# Fitting a minibinder to an HTH cro/C1-type domain protein

A phenylalanine closes the chain of our target, an HTH cro/C1-type domain-containing protein from Pseudomonadota. Its ring shares the binding site with other hydrophobic side chains and several acidic ones.

The target's sequence: MNALTNIQYINNEQGVPAFAVMPIATLNWLKEKANFSDPIETGIPESVAKLALLNDYSALRAWREHLGLTQAEVASRLGISQAAYSQHENSQTLRKSTRIKIATALGINSAQLDF

The starting minibinder, 63 residues long: PELDEIAPFPPGWVSLSLLAPLAASVRRDFAASGGRDPSARRMFARLRRLEVIVARRVRRRLQ

Here is the predicted structure of the unmutated complex.
């Protein structure tokens, strides 16, 4: 599996490997093989929860604003029009496949949008 | 040690205890309408989903 050939190591002052550097794709592959869930990558920022519960923002809008992104930027990452993306943000429900695609565009786990 | 007892959240991330004040208002509004107000129902459902996401981070490991 060529994903493991892209790992570089950083040694401490004693010459012992202490850290590894790898492409994000390699890290994601390892997480899947280990069935690993990083708590930071599955949690909810306080600001996102507040936007959703106090301001009645959809999960999409709350995350997008927390990340400092415009609708146009997210739509561009998804390969759809800004108008199509805006419909997702205003929808009461979101299909799981769409949630996964948007989560990828935002750089988060799709579970973090499921509220 | 049990993971659900040692799972501190990073600064700026929501925990179950942090959700409690937000939850009280949402539950109060839902109860006041008897569950008949669509907006209050939506907010209650959203709160429940947030609680599930946050609780996943404290899931026990096999003994």

Every structure and outcome here is computed, and nothing has been measured at the bench.

At the start, the binder's third helix lies across the target's Ile44, Leu53 and Phe115, its second helix reaches the target's Glu46, Leu53 and Leu54, and a loop pairs with the target's backbone. Each variant is made from the best design so far and judged against it.

## M43D

Is M43D good or bad for predicted binding? Very bad.

The binder's Met43, in the third helix, rests against the target's Leu53 and Asp56. With aspartate there, no reliable bound arrangement emerges. A short, negative side chain probably covers the leucine poorly and repels Asp56. Methionine stays.

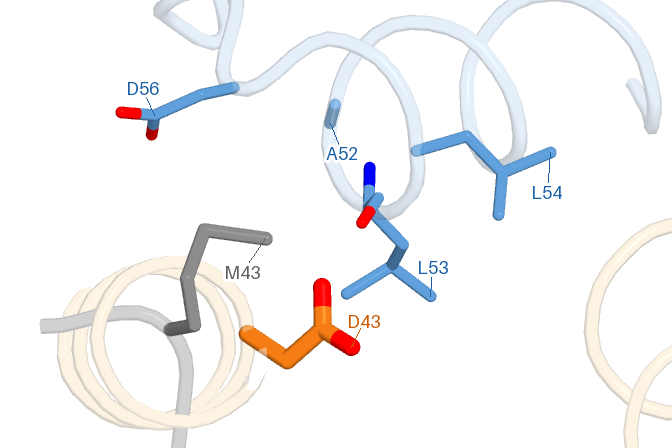
M43D overlaid on the earlier pose near the target's Leu53 and Asp56, with the old side chain gray, the new one orange and target residues blue. These views use one predicted model apiece and draw its polar contacts as dashes; the text counts only contacts that most of the models share.

## R46V

Does R46V reduce modelled binding to the target? Yes, it reduces it sharply.

From the third helix, the binder's Arg46 forms a salt bridge with the target's Asp56, hydrogen bonds to the backbone of Ala52 and Tyr57, and leans on Ala52 and Phe115. Valine has no charge, no side-chain hydrogen bond donor and little reach, which likely explains why this variant cannot be placed with confidence.

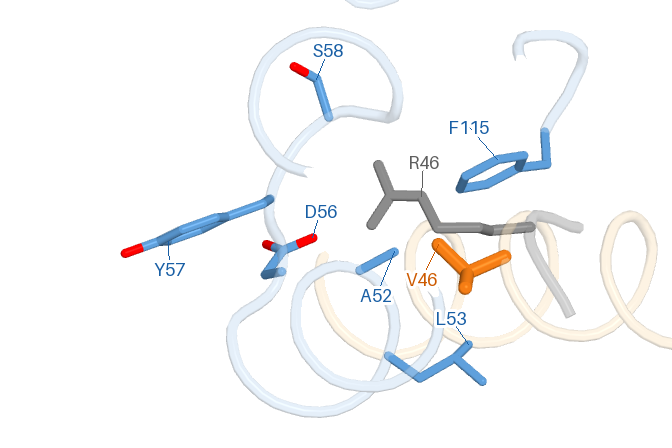
R46V overlaid on the earlier pose, with the target's Ala52, Asp56, Tyr57 and Phe115.

## I53D

Would swapping the best design so far for the I53D variant improve our hit? No, the prediction is a setback.

The binder's Ile53, further along the same helix, nestles against the target's Ile44 and Phe115. The aspartate variant has no dependable pose, presumably because burying a carboxylate against those greasy residues strips away its water and offers no partner in return.

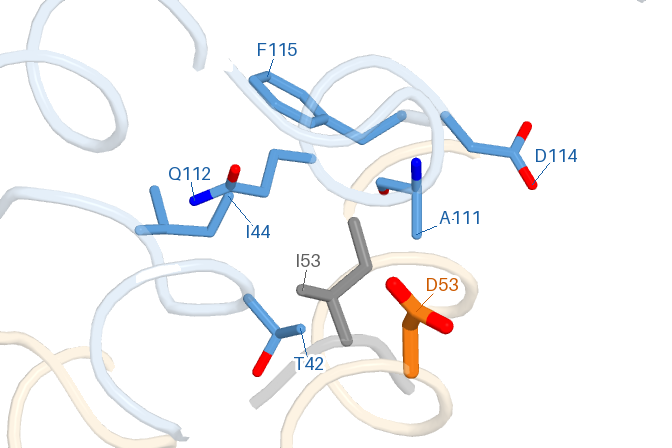
I53D overlaid on the earlier pose, with the target's Ile44, Asp114 and Phe115.

## R56Y

What is your view: does R56Y make the binder stick better? No, it makes predicted binding worse.

The binder's Arg56, also in the third helix, has no lasting contact with the target, yet tyrosine leaves the complex uncertain. The contacts do not explain this result, and arginine stays.

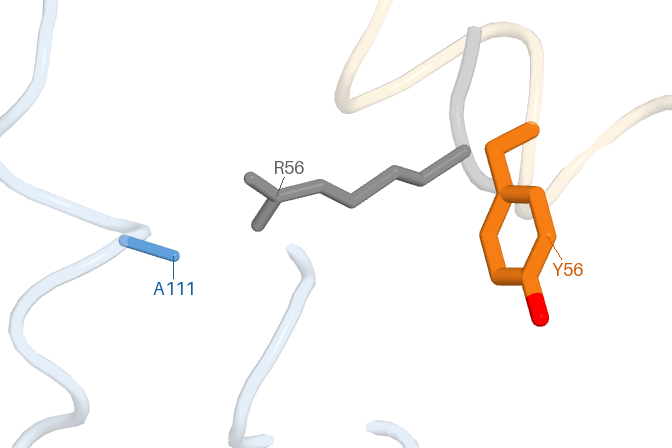
R56Y, shown with the target's Ala111.

## L18Y, R46W and L47I

Good or bad for binding: L18Y, R46W and L47I together? Bad, by a wide computed margin.

The binder's Leu18, in the second helix, touches the target's Glu46, while Leu47, in the third, meets the target's Leu53. No trustworthy pose remains after the substitutions. Losing the polar bonds of the binder's Arg46 is a reasonable suspect, given R46V, but the three effects cannot be separated.

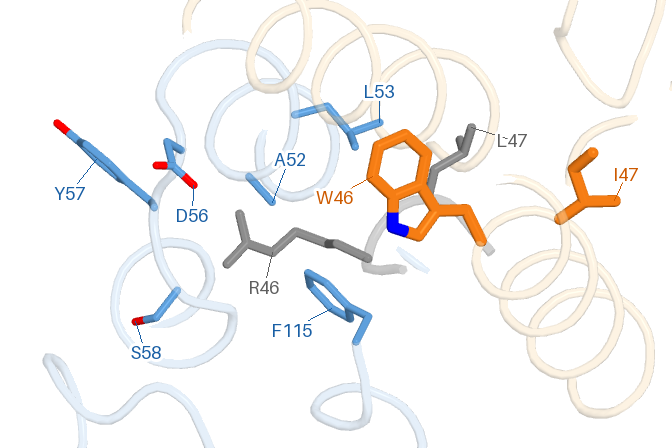
R46W and L47I overlaid on the earlier pose, with the target's Leu53, Asp56 and Phe115.

## R57E

Does R57E reduce binding to the target? No, it is predicted to increase it.

Late in the third helix, the binder's Arg57 hydrogen bonds to the backbone of the target's Pro39 and lies against Pro39 and Gly43. Glutamate keeps touching Pro39 and hydrogen bonds to the target's Thr42 instead. A carboxylate is a good acceptor for a threonine hydroxyl, so this pairing may suit the loop better. R57E is carried forward.

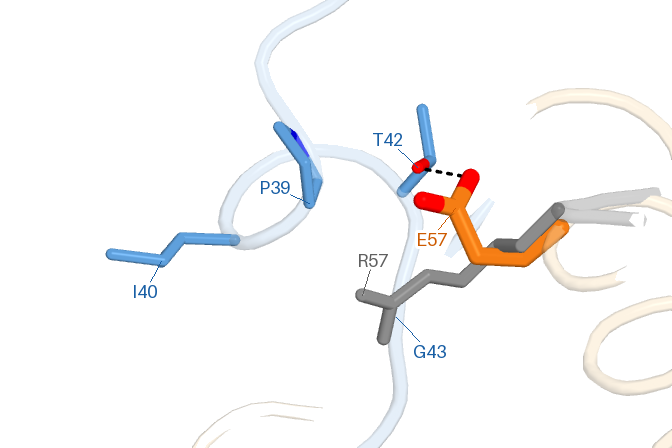
R57E, shown with the target's Pro39, Ile40, Thr42 and Gly43.

## W13E, V14W and R46Y

Would moving to a variant with W13E, V14W and R46Y improve our hit? No, it is a severe predicted setback.

In the binder's loop, Trp13 lies along the target around Gly43 and Ile44, and Val14 meets Ile44 through both packing and a backbone hydrogen bond. The variant replaces a broad ring with a charge, enlarges the valine and removes the binder's Arg46. Any of these could explain why it finds no convincing fit.

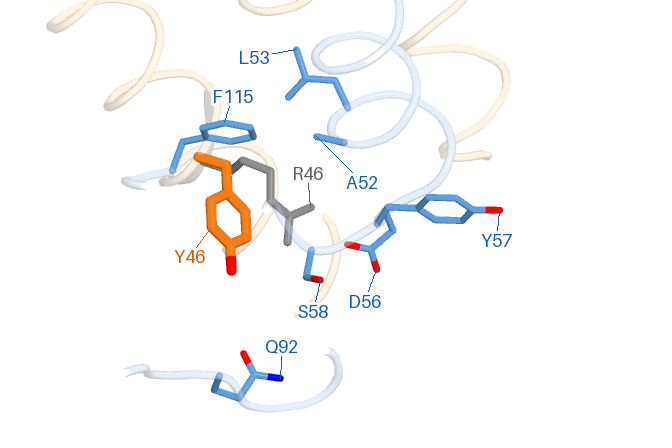
R46Y overlaid on the earlier pose, with the target's Ala52, Asp56, Tyr57 and Phe115.

## R61I

Do you think R61I makes the binder stick better? No, modelled binding becomes much worse.

The binder's Arg61, near the end of the third helix, only grazes the target's Pro39, yet the isoleucine variant has no reliable placement. So light a contact does not account for so large a loss.

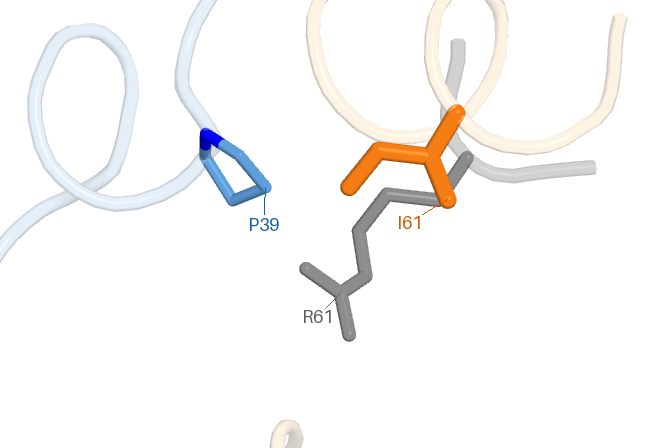
R61I overlaid on the earlier pose, with the target's Pro39.

## L50Y

Is L50Y good or bad for binding? In the prediction, very bad.

The binder's Leu50 sits midway along the third helix, among the target's Ile44, Leu53 and Phe115. With tyrosine, the bound arrangement is unresolved. The likely trouble is a larger, rigid ring and a polar hydroxyl in a hydrophobic space that leucine already fills.

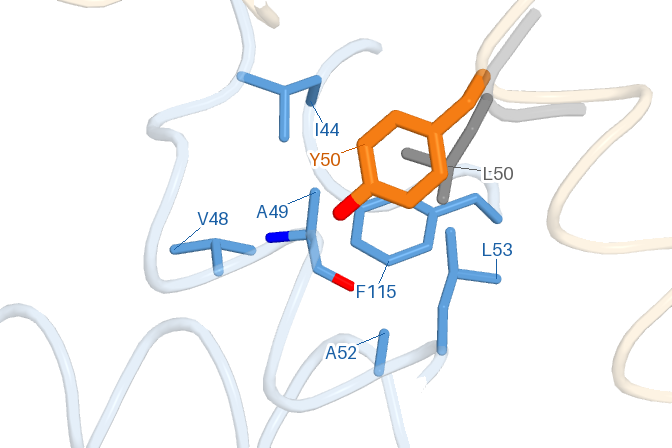
L50Y overlaid on the earlier pose, with the target's Ile44, Ala49, Leu53 and Phe115.

## G12L

Does G12L reduce predicted binding? Yes, greatly.

The binder's Gly12, in the loop, makes a backbone-to-backbone hydrogen bond with the target's Glu46. Leucine could in principle make that bond too, but the variant yields no credible complex. Glycine can adopt backbone angles that are unfavorable for leucine and takes up less room, and the loop may depend on either property.

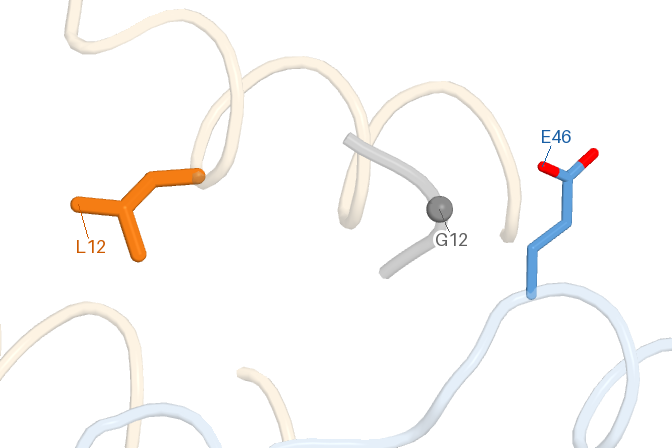
G12L overlaid on the earlier pose, with the target's Glu46.

## M43R

Would trading the best design so far for the M43R variant improve our hit? Yes, it is a computed improvement.

Like methionine, the binder's Arg43 lies against the target's Leu53 and Asp56. Its long, flexible stem plausibly preserves the packing while bringing positive charge near an acid, the reverse of M43D, although no salt bridge is seen. The binder's Arg46 loses its hydrogen bond to the backbone of the target's Ala52, apparently an affordable cost. M43R joins R57E.

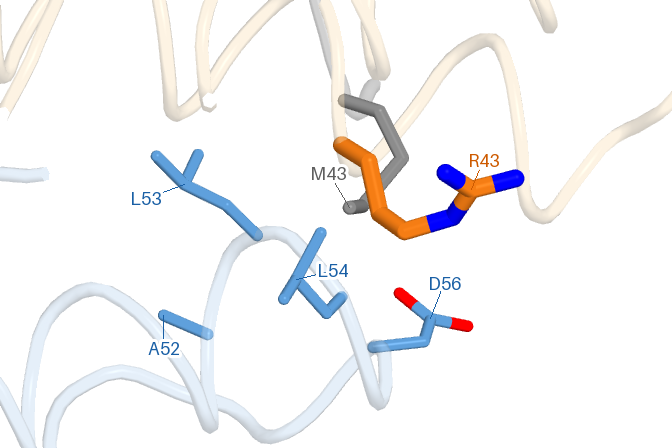
M43R, shown with the target's Ala52, Leu53, Leu54 and Asp56.

## R43F

What would you say: does R43F make the binder stick better? No, it is expected to bind far worse.

Where the binder's Arg43 fits against the target's Leu53 and Asp56, phenylalanine gives no settled pose. Since methionine and arginine both fit, this position seems to prefer a long, flexible chain to a stiff ring. Arginine stays.

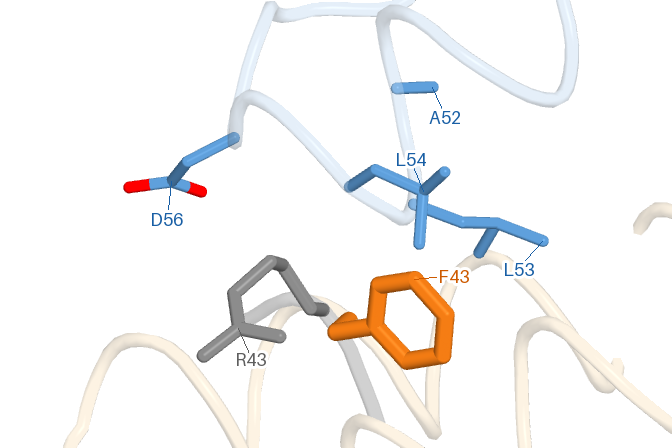
R43F overlaid on the earlier pose, with the target's Leu53, Leu54 and Asp56.

## R42K

Good or bad for binding: R42K? Bad, and the predicted loss is large.

Lysine keeps the salt bridge that the binder's Arg42, in the third helix, makes with the target's Asp56. Nearby, the binder's Arg43 gains a hydrogen bond to the backbone of the target's Leu53, and Arg46 stops resting on the target's Ala52. These shifts hardly explain the size of the loss. Arginine's broad, flat tip may organize this cluster in a way lysine cannot, and it is retained.

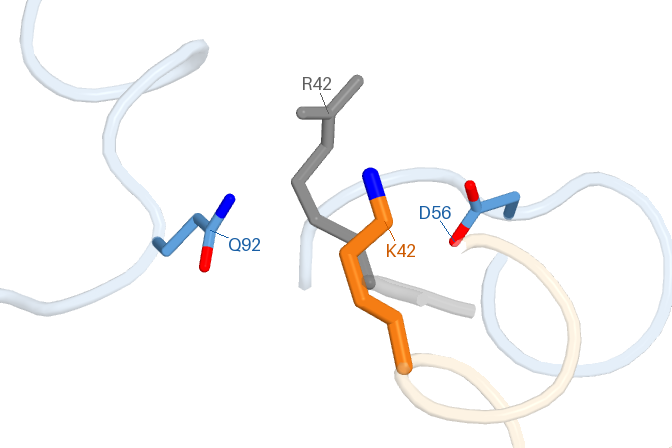
R42K, shown with the target's Asp56 and Gln92.

## W13V, V14W and R42Y

Do W13V, V14W and R42Y together reduce binding? Yes, modelled binding falls steeply.

Beforehand, the binder's Trp13 covers the target's Glu41, Gly43 and Ile44, its Val14 pairs with Ile44, and its Arg42 bridges to Asp56. Afterwards, the binder's position is uncertain. Reshaping the loop and removing the salt bridge could each do harm, so no single substitution takes the blame.

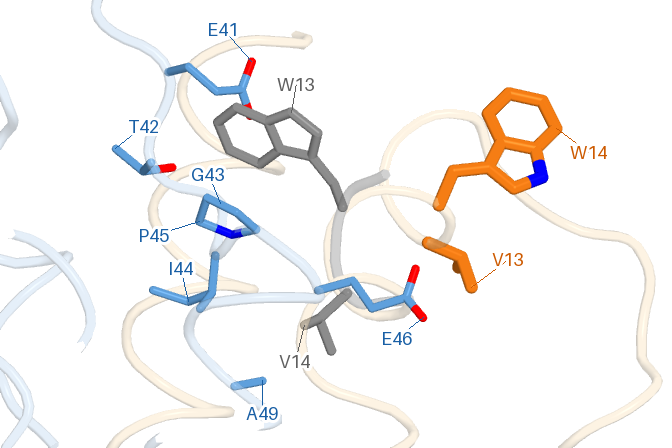
W13V and V14W overlaid on the earlier pose, with the target's Glu41, Gly43, Ile44 and Ala49.

## V14L

Would adopting the V14L variant improve our hit? Yes, the prediction is an improvement.

The binder's Leu14 keeps valine's backbone hydrogen bond and packing with the target's Ile44, and also reaches Ala49. The binder's Pro10 and Trp13 gain contact with the target's Pro39 as well. A slightly longer aliphatic chain probably fills space that valine leaves open. V14L is carried forward with M43R and R57E.

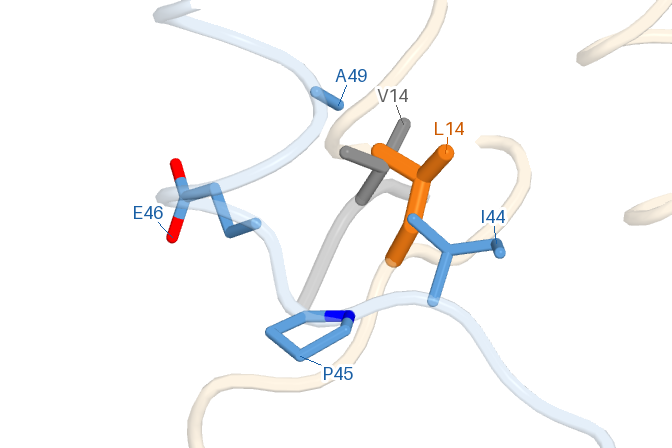
V14L, shown with the target's Ile44, Pro45, Glu46 and Ala49.

## L16P, L18K and S25I

In your view, do L16P, L18K and S25I make the binder stick better? Yes, they improve predicted binding.

All three lie in the binder's second helix. Lys18 keeps leucine's contact with the target's Glu46 and adds a salt bridge to it. Ile25 settles against the target's Leu54, which serine only brushes. Position 16 has no steady contact as either leucine or proline.

Elsewhere, the binder's Arg43 gains a hydrogen bond to the backbone of the target's Leu53, while Pro10 and Trp13 let go of the target's Pro39. The new charge pair and hydrophobic contact are plausible contributors, but no variant isolates either. All three substitutions are kept.

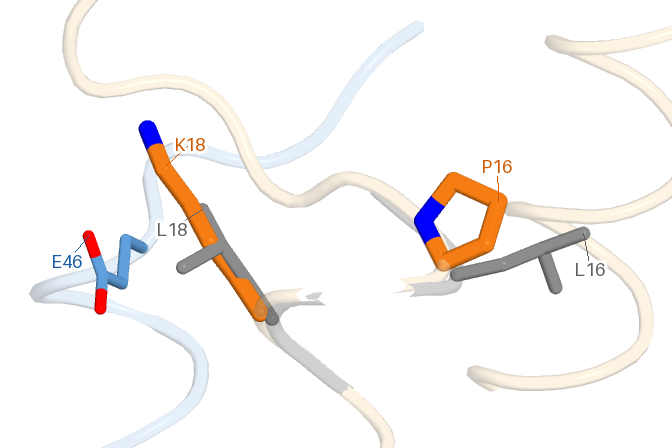
L18K and L16P, shown with the target's Glu46.

## What this target wants from a binder

The best design overall carries V14L, L16P, L18K, S25I, M43R and R57E. It is predicted to bind far better than the start, with a confidently modelled interface.

Its sequence: PELDEIAPFPPGWLSPSKLAPLAAIVRRDFAASGGRDPSARRRFARLRRLEVIVAREVRRRLQ

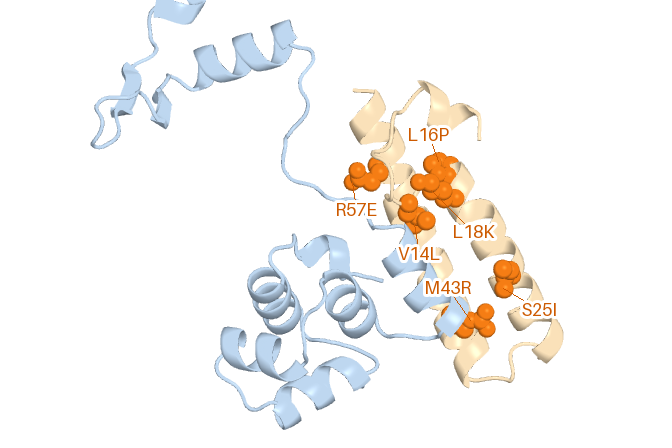
The whole final complex, with the target pale blue, the binder pale orange and side chains that differ from the start as orange spheres.

The predictions favor an aliphatic center, with the binder's Leu47, Leu50 and Ile53 covering the patch formed by the target's Ile44, Leu53 and Phe115. The binder's Leu22, Ile25 and Val26 extend that cover around the target's Leu53 and Leu54. Around the target's Asp56, they favor arginines at binder positions 42, 43 and 46, which together supply salt bridges, packing and hydrogen bonds to the backbone.

In the binder's loop, the favored arrangement has Gly12 and Leu14 pairing with the target's backbone and Trp13 lying along it. At the edges, the binder's Glu57 offers an acceptor to the target's Thr42, and its Lys18 offers a countercharge to the target's Glu46. The evidence for Trp13, Lys18, Ile25 and Leu47 comes only from contacts and combined substitutions, and for Leu22 and Val26 from contacts alone.

The predictions disfavor aspartate at binder positions 43 and 53, the aromatic rings tried at 43 and 50, valine at 46, leucine at 12 and even lysine at 42. They also argue for keeping the binder's Arg56 and Arg61, since a residue with little or no target contact is not necessarily free to change.